# Antibody variants against a DNA ligase BRCT domain

The target was the BRCT domain of *Thermus thermophilus* DNA ligase.

Target sequence (residues written without a prefix): KGGEALKGLTFVITGELSRPREEVKALLRRLGAKVTDSVSRKTSYLVVGENPGSKLEKARALGVPTLTEEELYRLLEARTGKKAEELV

Starting Fv (heavy chain H: and light chain L:, each numbered sequentially): VH: QVQLQQSGPRLVRPSQTLSLTCAISGDSISKDYIFWSWIRQSPSRGLEWLGRTFYYEGFINDYAVSVKSRITVNPDTSRNQFTLQLNSVTPEDTALYYCARIDKKSYGNGGVFDYWGQGTLVTVSS VL: QSALTQPASVSGSPGQSITISCTGTSSDVGIFFSLSWYQQHPDKAPKVLLYEVSKRASGVSSRFSGSKSGNTASLTISGLQAEDQADYHCSSRVFGPYYVFGGGTKLTVL

Here is the predicted structure of the unmutated complex.
Amino acid sequence: KGGEALKGLTFVITGELSRPREEVKALLRRLGAKVTDSVSRKTSYLVVGENPGSKLEKARALGVPTLTEEELYRLLEARTGKKAEELV
Amino acid sequence: QVQLQQSGPRLVRPSQTLSLTCAISGDSISKDYIFWSWIRQSPSRGLEWLGRTFYYEGFINDYAVSVKSRITVNPDTSRNQFTLQLNSVTPEDTALYYCARIDKKSYGNGGVFDYWGQGTLVTVSS
Amino acid sequence: QSALTQPASVSGSPGQSITISCTGTSSDVGIFFSLSWYQQHPDKAPKVLLYEVSKRASGVSSRFSGSKSGNTASLTISGLQAEDQADYHCSSRVFGPYYVFGGGTKLTVL
Repeated sequence: KGGEALKGLTFVITGELSRPREEVKALLRRLGAKVTDSVSRKTSYLVVGENPGSKLEKARALGVPTLTEEELYRLLEARTGKKAEELV
Repeated sequence: QVQLQQSGPRLVRPSQTLSLTCAISGDSISKDYIFWSWIRQSPSRGLEWLGRTFYYEGFINDYAVSVKSRITVNPDTSRNQFTLQLNSVTPEDTALYYCARIDKKSYGNGGVFDYWGQGTLVTVSS
Repeated sequence: QSALTQPASVSGSPGQSITISCTGTSSDVGIFFSLSWYQQHPDKAPKVLLYEVSKRASGVSSRFSGSKSGNTASLTISGLQAEDQADYHCSSRVFGPYYVFGGGTKLTVL
């Protein structure tokens, strides 16, 4: 689907996720989001996996909210109306 | 331990500038992960966040869209305080004004306003 | 114009449980990952009760609990006491650096 469920949102991912990072980025982009490599004041959410690096500290210092991988999928379910299993 | 003490005039005429000061003790205005905000409260609008200042490689300010054209928040490290200036006020700006702190490290993702000033009721009338 | 809607008033008798709702007017449930509740007695500044929907701030009685379902968060006060008579506000972070508050709920203890 040319989904626009995440239109206007910008994501950054840090740390290791349960799925390859590039697959998660592709999913977010399919749903209309921007995905960038650095945290800025324009970042909507930082998705935090295992062993996050300096991006987490920058997000905290700039007041950028964080999501765990599970919280990301709950957000996606809410915005799309679909179960996480259907999105991947 | 953290205390926020407010000061400033309680009566302001329409078209003038509302100016309030929040003095901080027990904490530093430039402390990492700490955001300093102004919030106002009126019977018709309830609590309304106006803006904030915080330090990250210099002071950064963010303002609510509704007041962005009229508001300035000025940090002052030497006095450990920050001010609210709201220009061109009208009677609709009559409210109880609070300064408040958010700690982005201790209270999870969104933070909470964990310390508040005592409040200043500002009346805008001729 | 608030993105968070609360009932204007609720009441209960001492010893009872009451629930105050806070409903989002947008479909972005991300607003509820950071939802917080504040208690405000007359002529006092608000005091935080709960953060991240259900976590109690330091020193807050276990009589205060929070939950969410869909687009609605709830504050529940069990074992209602006279001292609980106050205004209650929900608040959340919205996109960017902005915060919103619900309209507030006046709790009367009968």

Every structure and binding effect described here was predicted by computation, not measured.

## 1. H:p.Tyr33His + H:p.Asn109Met + L:p.Phe95Met

In the starting design, the first parent, H:Tyr33 (CDR-H1) hydrogen-bonded to target Glu57 and lay against Arg60 and Ala61. H:Asn109 (CDR-H3) touched Pro65 and hydrogen-bonded to Thr66, while L:Phe95 (CDR-L3) covered Leu9 and Tyr45.

Predicted binding was weaker, so the parent stayed. The mutant could not be placed reliably on the target, and no single mutation could be blamed.

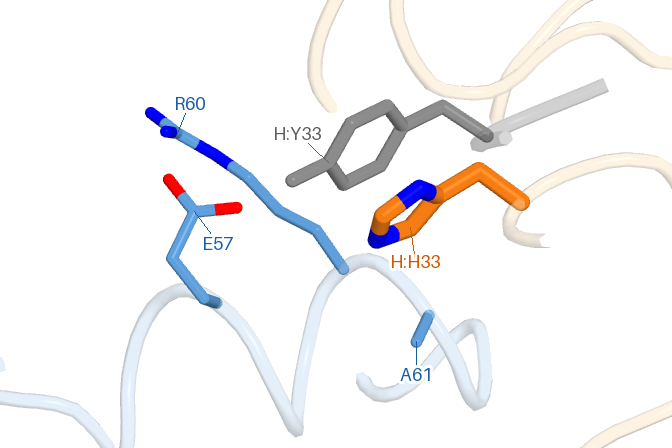
H:p.Tyr33His beside Glu57, Arg60 and Ala61, with the old side chain gray, the new one orange and target residues blue. Each close-up shows one of several predicted models, with close polar atoms joined by dashes; the text goes by what most predictions agree on, which may be fewer bonds.

## 2. H:p.Asp32Thr + L:p.Phe95Pro

H:Asp32 (CDR-H1) had no lasting contact with the target, whereas L:Phe95 rested on Leu9 and Tyr45.

The pair was predicted to boost binding, and this mutant became the parent. L:Pro95 kept both partners, H:Thr32 remained unengaged, and the H:Asn61 backbone gained a hydrogen bond to Arg41. Proline may have stiffened its loop while preserving nonpolar contact, although neither mutation was tested alone.

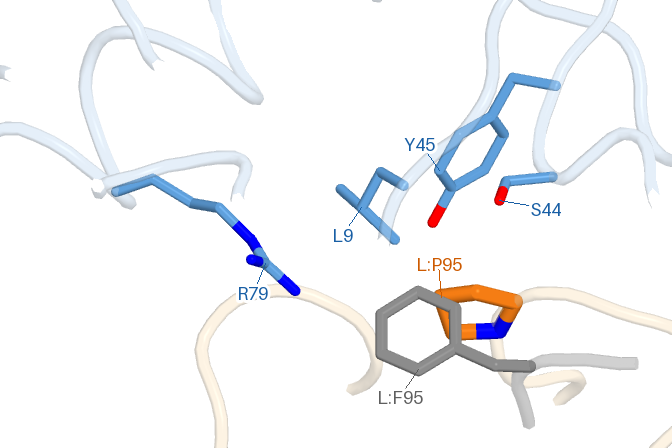
L:p.Phe95Pro with target Leu9, Ser44, Tyr45 and Arg79.

## 3. H:p.Ile60Leu + L:p.Ile31Val + L:p.Val94Leu

H:Ile60 (CDR-H2) leaned on target Arg41. Neither L:Ile31 (CDR-L1) nor L:Val94 (CDR-L3) consistently reached the target.

Predicted binding was much stronger, and all three mutations were carried forward. H:Leu60 stayed on Arg41, L:Val31 met Glu71, and L:Leu94 grazed Tyr45 and Pro65. A hydrogen bond also formed between the backbones of L:Gly96 and Ser44. Together, these small changes in hydrophobic shape may have seated the light-chain loops more closely.

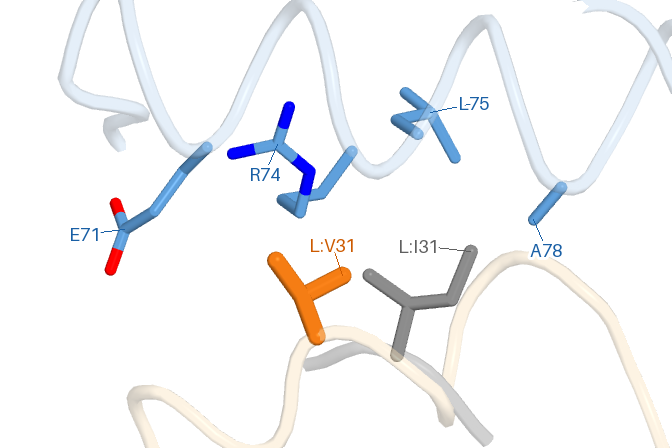
L:p.Ile31Val with target Glu71, Arg74, Leu75 and Ala78.

## 4. H:p.Tyr56Leu + L:p.Asp28Phe

H:Tyr56 (CDR-H2) lay along a target helix at Lys58, Ala61 and Leu62. L:Asp28 (CDR-L1) formed a hydrogen bond with Tyr45 and a salt bridge with Arg79.

These mutations were predicted to diminish binding sharply and were dropped. No dependable pose emerged. Phenylalanine cannot replace aspartate's polar bonds, and leucine lacks tyrosine's ring and hydroxyl, so either could have contributed.

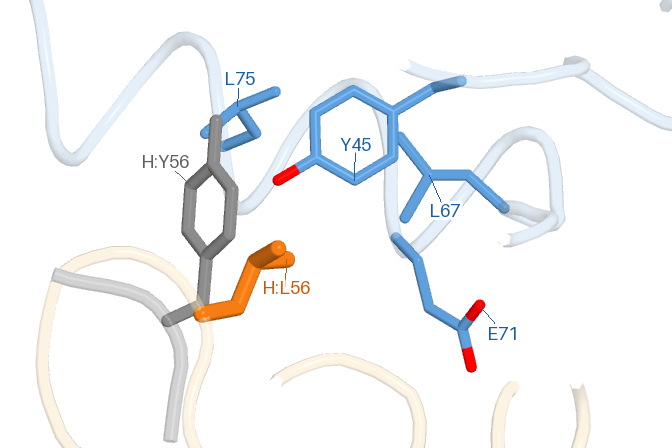
H:p.Tyr56Leu, with the parent superimposed on the mutant's pose and target Tyr45, Leu67, Glu71 and Leu75 drawn.

## 5. L:p.Arg93Ser + L:p.Leu94Ile + L:p.Gly96Trp

Within CDR-L3, L:Arg93 hydrogen-bonded to the backbone of target Gly63 and contacted Pro65. L:Leu94 brushed Tyr45 and Pro65, and L:Gly96 made its backbone bond to Ser44.

Predicted binding hardly moved, and the parent was retained. L:Ser93 lost contact, L:Ile94 skimmed Pro65, and L:Trp96 only grazed Arg41, Thr43, Ser44 and Pro65. H:Arg52 also lost its bond to the Leu62 backbone. Gains elsewhere, including a hydrogen bond from the L:Phe33 backbone to Glu71, may have compensated.

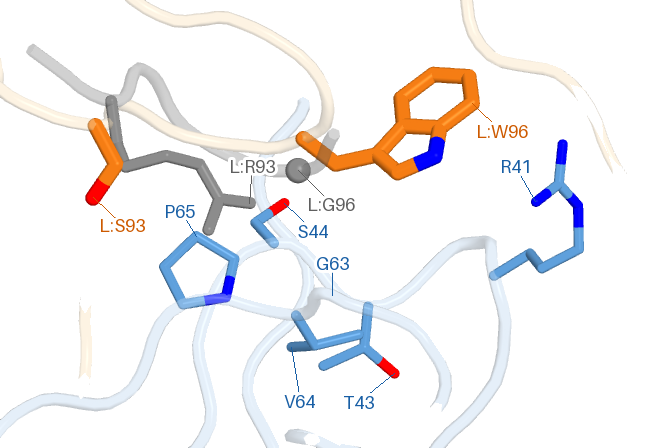
L:p.Gly96Trp + L:p.Arg93Ser with target Arg41, Ser44, Gly63 and Pro65.

## 6. H:p.Phe54Leu

H:Phe54 (CDR-H2) sat against target Leu62.

With slightly stronger predicted binding, this mutant became the parent. H:Leu54 touched Ala61 and Leu62 only lightly, H:Phe35 shifted from Leu62 to Ala61, and L:Phe33 reached Arg74. The smaller side chain perhaps gave its neighbours room to settle.

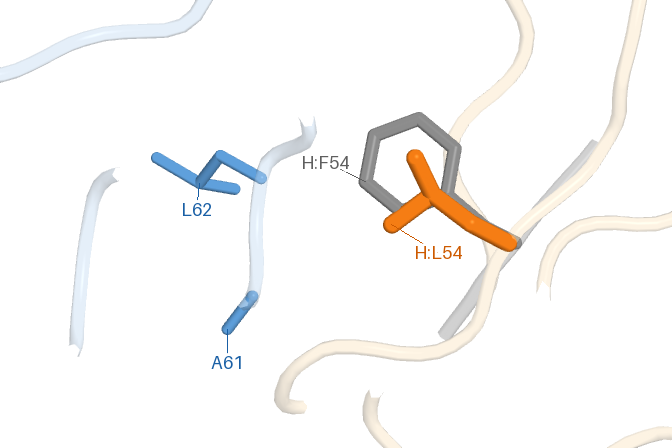
H:p.Phe54Leu with target Ala61 and Leu62.

## 7. H:p.Tyr33Met

H:Tyr33 still hydrogen-bonded to target Glu57 and covered Arg60 and Ala61.

Methionine left predicted binding about the same and was not kept. It contacted Arg60 and Ala61 without the Glu57 bond, while the backbones of H:Lys104 and H:Lys105 gained hydrogen bonds to Arg60. The Glu57 bond thus seemed minor or replaceable.

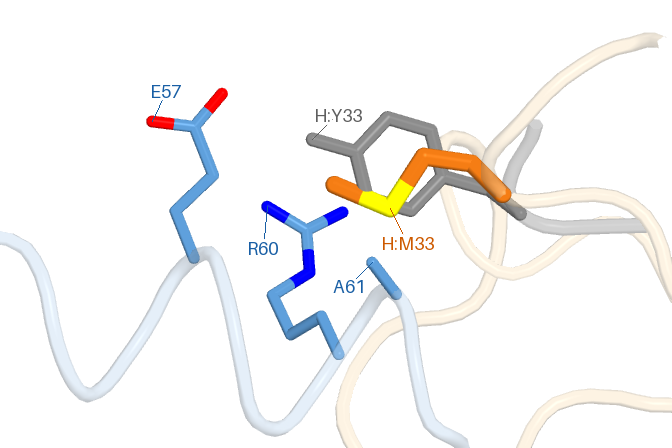
H:p.Tyr33Met with target Glu57, Arg60 and Ala61.

## 8. H:p.Phe35Arg + L:p.Phe33His

H:Phe35 (CDR-H1) pressed against target Ala61 and Gly63, and L:Phe33 (CDR-L1) against Glu71 and Arg74.

Predicted binding was far weaker, so the parent stood. Without a trustworthy pose, the new contacts were unknown. Burying arginine's charge against small, uncharged residues could be costly, but the more polar histidine might also have been responsible.

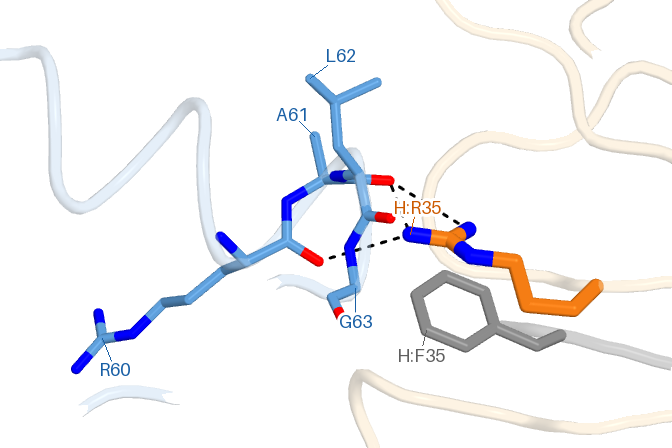
H:p.Phe35Arg with target Arg60, Ala61, Leu62 and Gly63.

## 9. H:p.Tyr56Phe

This mutation removed only the hydroxyl from H:Tyr56, which spanned target Lys58, Ala61 and Leu62.

It was predicted to diminish binding and was discarded. H:Phe56 kept the same partners, so the local contacts did not explain the result. The hydroxyl may have helped indirectly, since the light chain lost contacts with Arg74 and Ser44 while gaining others with Glu71 and Pro65.

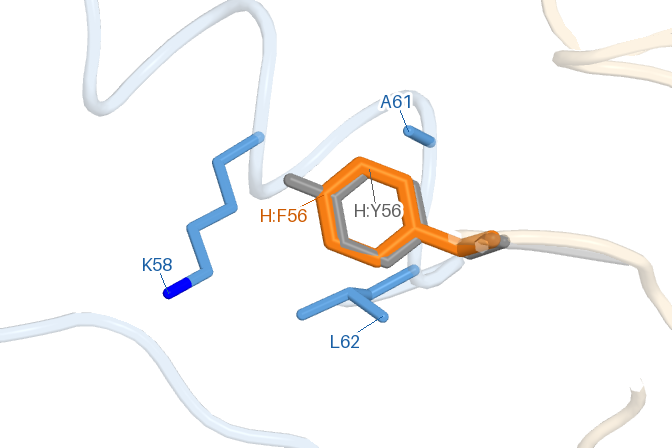
H:p.Tyr56Phe with target Lys58, Ala61 and Leu62.

## 10. H:p.Asn109Leu

H:Asn109 hydrogen-bonded to both the backbone and side chain of target Thr66.

The parent remained, as predicted binding was essentially unchanged. H:Leu109 nestled against Leu56, Arg60 and Thr66, suggesting that broader nonpolar contact roughly repaid the lost hydrogen bonds.

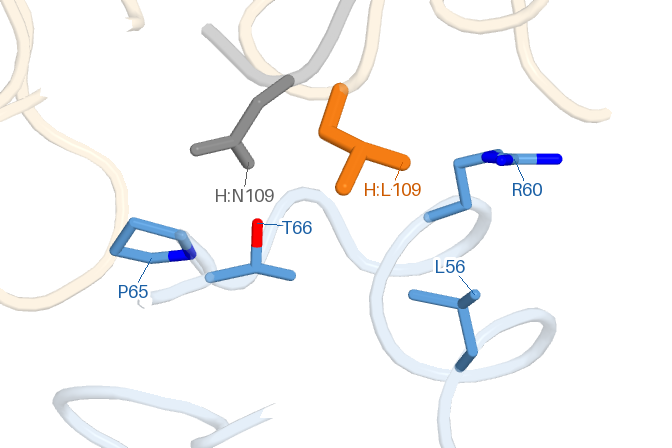
H:p.Asn109Leu with target Leu56, Arg60, Pro65 and Thr66.

## 11. H:p.Tyr33Glu

A negatively charged side chain replaced H:Tyr33, which had engaged target Glu57, Arg60 and Ala61.

Predicted binding held roughly level, and tyrosine stayed. H:Glu33 made no persistent contact, while H:Lys104 gained a hydrogen bond to the Ala61 backbone. Even the ring's packing therefore appeared dispensable.

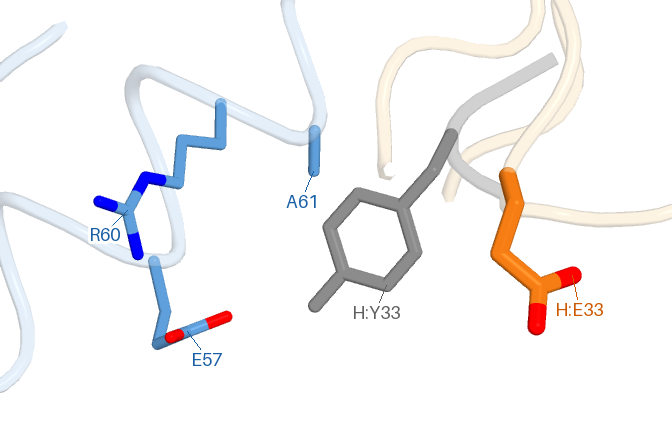
H:p.Tyr33Glu with target Glu57, Arg60 and Ala61.

## 12. H:p.Tyr33Phe

H:Tyr33 offered its hydroxyl to target Glu57 and its ring to Arg60 and Ala61.

Removing the hydroxyl made little difference to predicted binding, and the parent was kept. H:Phe33 retained the ring contacts. New backbone bonds from H:Lys104 and H:Lys105 to Arg60 may have offset the missing Glu57 bond and reduced contact between H:Asn109 and Thr66.

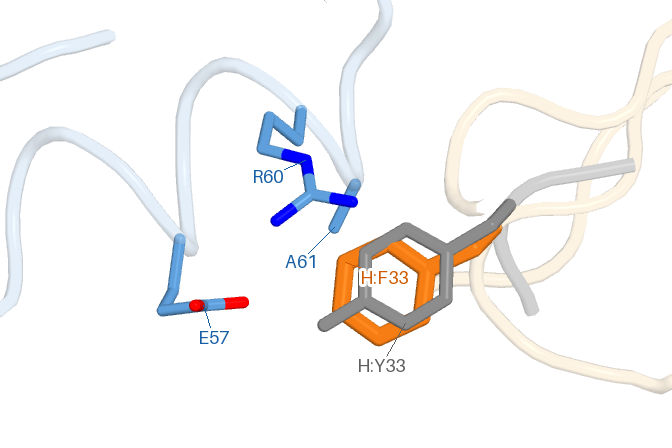
H:p.Tyr33Phe with target Glu57, Arg60 and Ala61.

## 13. H:p.Lys104Ala

H:Lys104 (CDR-H3) made only glancing contact with target Arg60 and Gly63.

Alanine was predicted to boost binding, making this mutant the parent. H:Ala104 just brushed Arg60, and L:Phe33 gained contact with Leu67. Removing a flexible, positively charged side chain near Arg60 plausibly eased repulsion at little cost in packing.

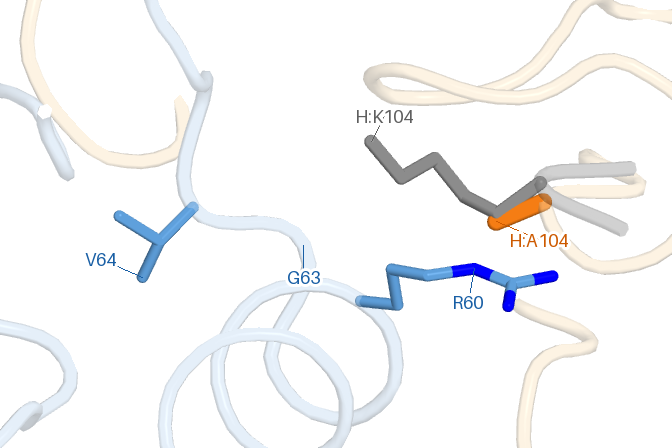
H:p.Lys104Ala with target Arg60, Gly63 and Val64.

## 14. H:p.Tyr33Phe

In the parent now carrying H:Ala104, H:Tyr33 still bonded to target Glu57 and rested on Arg60 and Ala61.

Predicted binding was again similar, and the mutation was not adopted. H:Phe33 stayed on Arg60 and Ala61. L:Asp28 lost its Arg79 salt bridge while L:Val29 reached Leu75 and Ala78, possibly an even exchange.

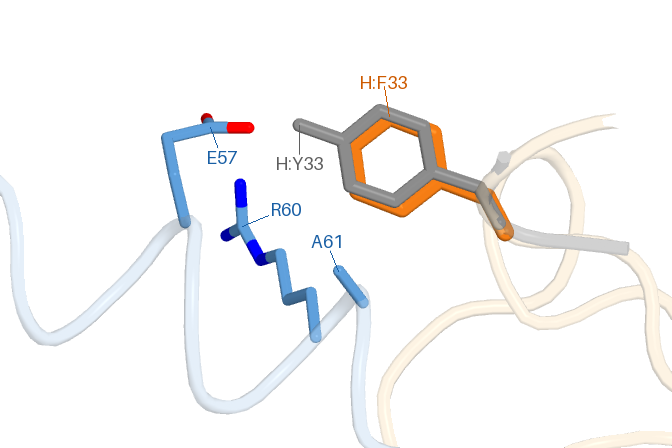
H:p.Tyr33Phe beside target Glu57, Arg60 and Ala61.

## The resulting design and the target's preferences

Mutant 13 ranked best, with far stronger predicted binding than the start. It carried H:p.Asp32Thr + H:p.Phe54Leu + H:p.Ile60Leu + H:p.Lys104Ala + L:p.Ile31Val + L:p.Val94Leu + L:p.Phe95Pro.

Its sequence was: VH: QVQLQQSGPRLVRPSQTLSLTCAISGDSISKTYIFWSWIRQSPSRGLEWLGRTLYYEGFLNDYAVSVKSRITVNPDTSRNQFTLQLNSVTPEDTALYYCARIDAKSYGNGGVFDYWGQGTLVTVSS VL: QSALTQPASVSGSPGQSITISCTGTSSDVGVFFSLSWYQQHPDKAPKVLLYEVSKRASGVSSRFSGSKSGNTASLTISGLQAEDQADYHCSSRLPGPYYVFGGGTKLTVL

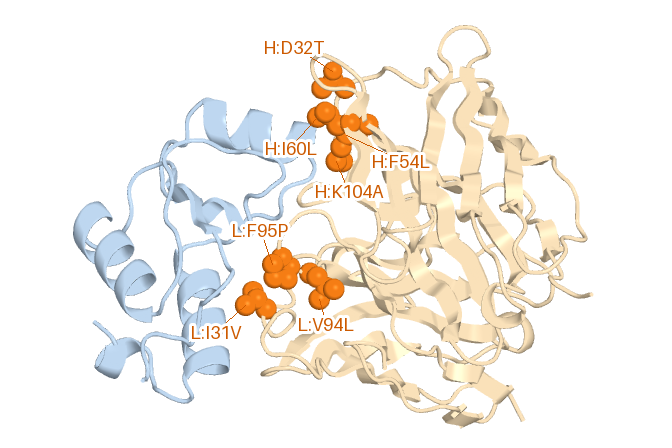
The final complex, with the target pale blue, the binder pale orange and side chains that differ from the start as orange spheres.

In this confidently modelled interface, H:Phe35, H:Leu54 and H:Tyr56 covered the target between Lys58 and Gly63. The predictions favored tyrosine over phenylalanine at H:56, leucine slightly over phenylalanine at H:54, and small, neutral alanine over lysine at H:104 near Arg60. H:33 tolerated methionine, glutamate and phenylalanine, and H:109 accepted either polar asparagine or nonpolar leucine.

On the light chain, the favored design used nonpolar side chains: L:Val31 against Glu71 and Leu75, L:Phe33 against Tyr45, Leu67 and Glu71, and L:Pro95 against Leu9, Ser44 and Tyr45. Acidic H:Asp62 and L:Asp28 paired with Arg41 and Arg79, while H:Arg52, L:Arg93 and L:Gly96 hydrogen-bonded to the target backbone. None of these was tested alone.

Overall, the predictions favored modest hydrophobic reshaping and argued against removing the H:Tyr56 hydroxyl. With less certainty, because the mutations came in pairs, they also favored avoiding arginine at H:35, histidine at L:33 and phenylalanine at L:28.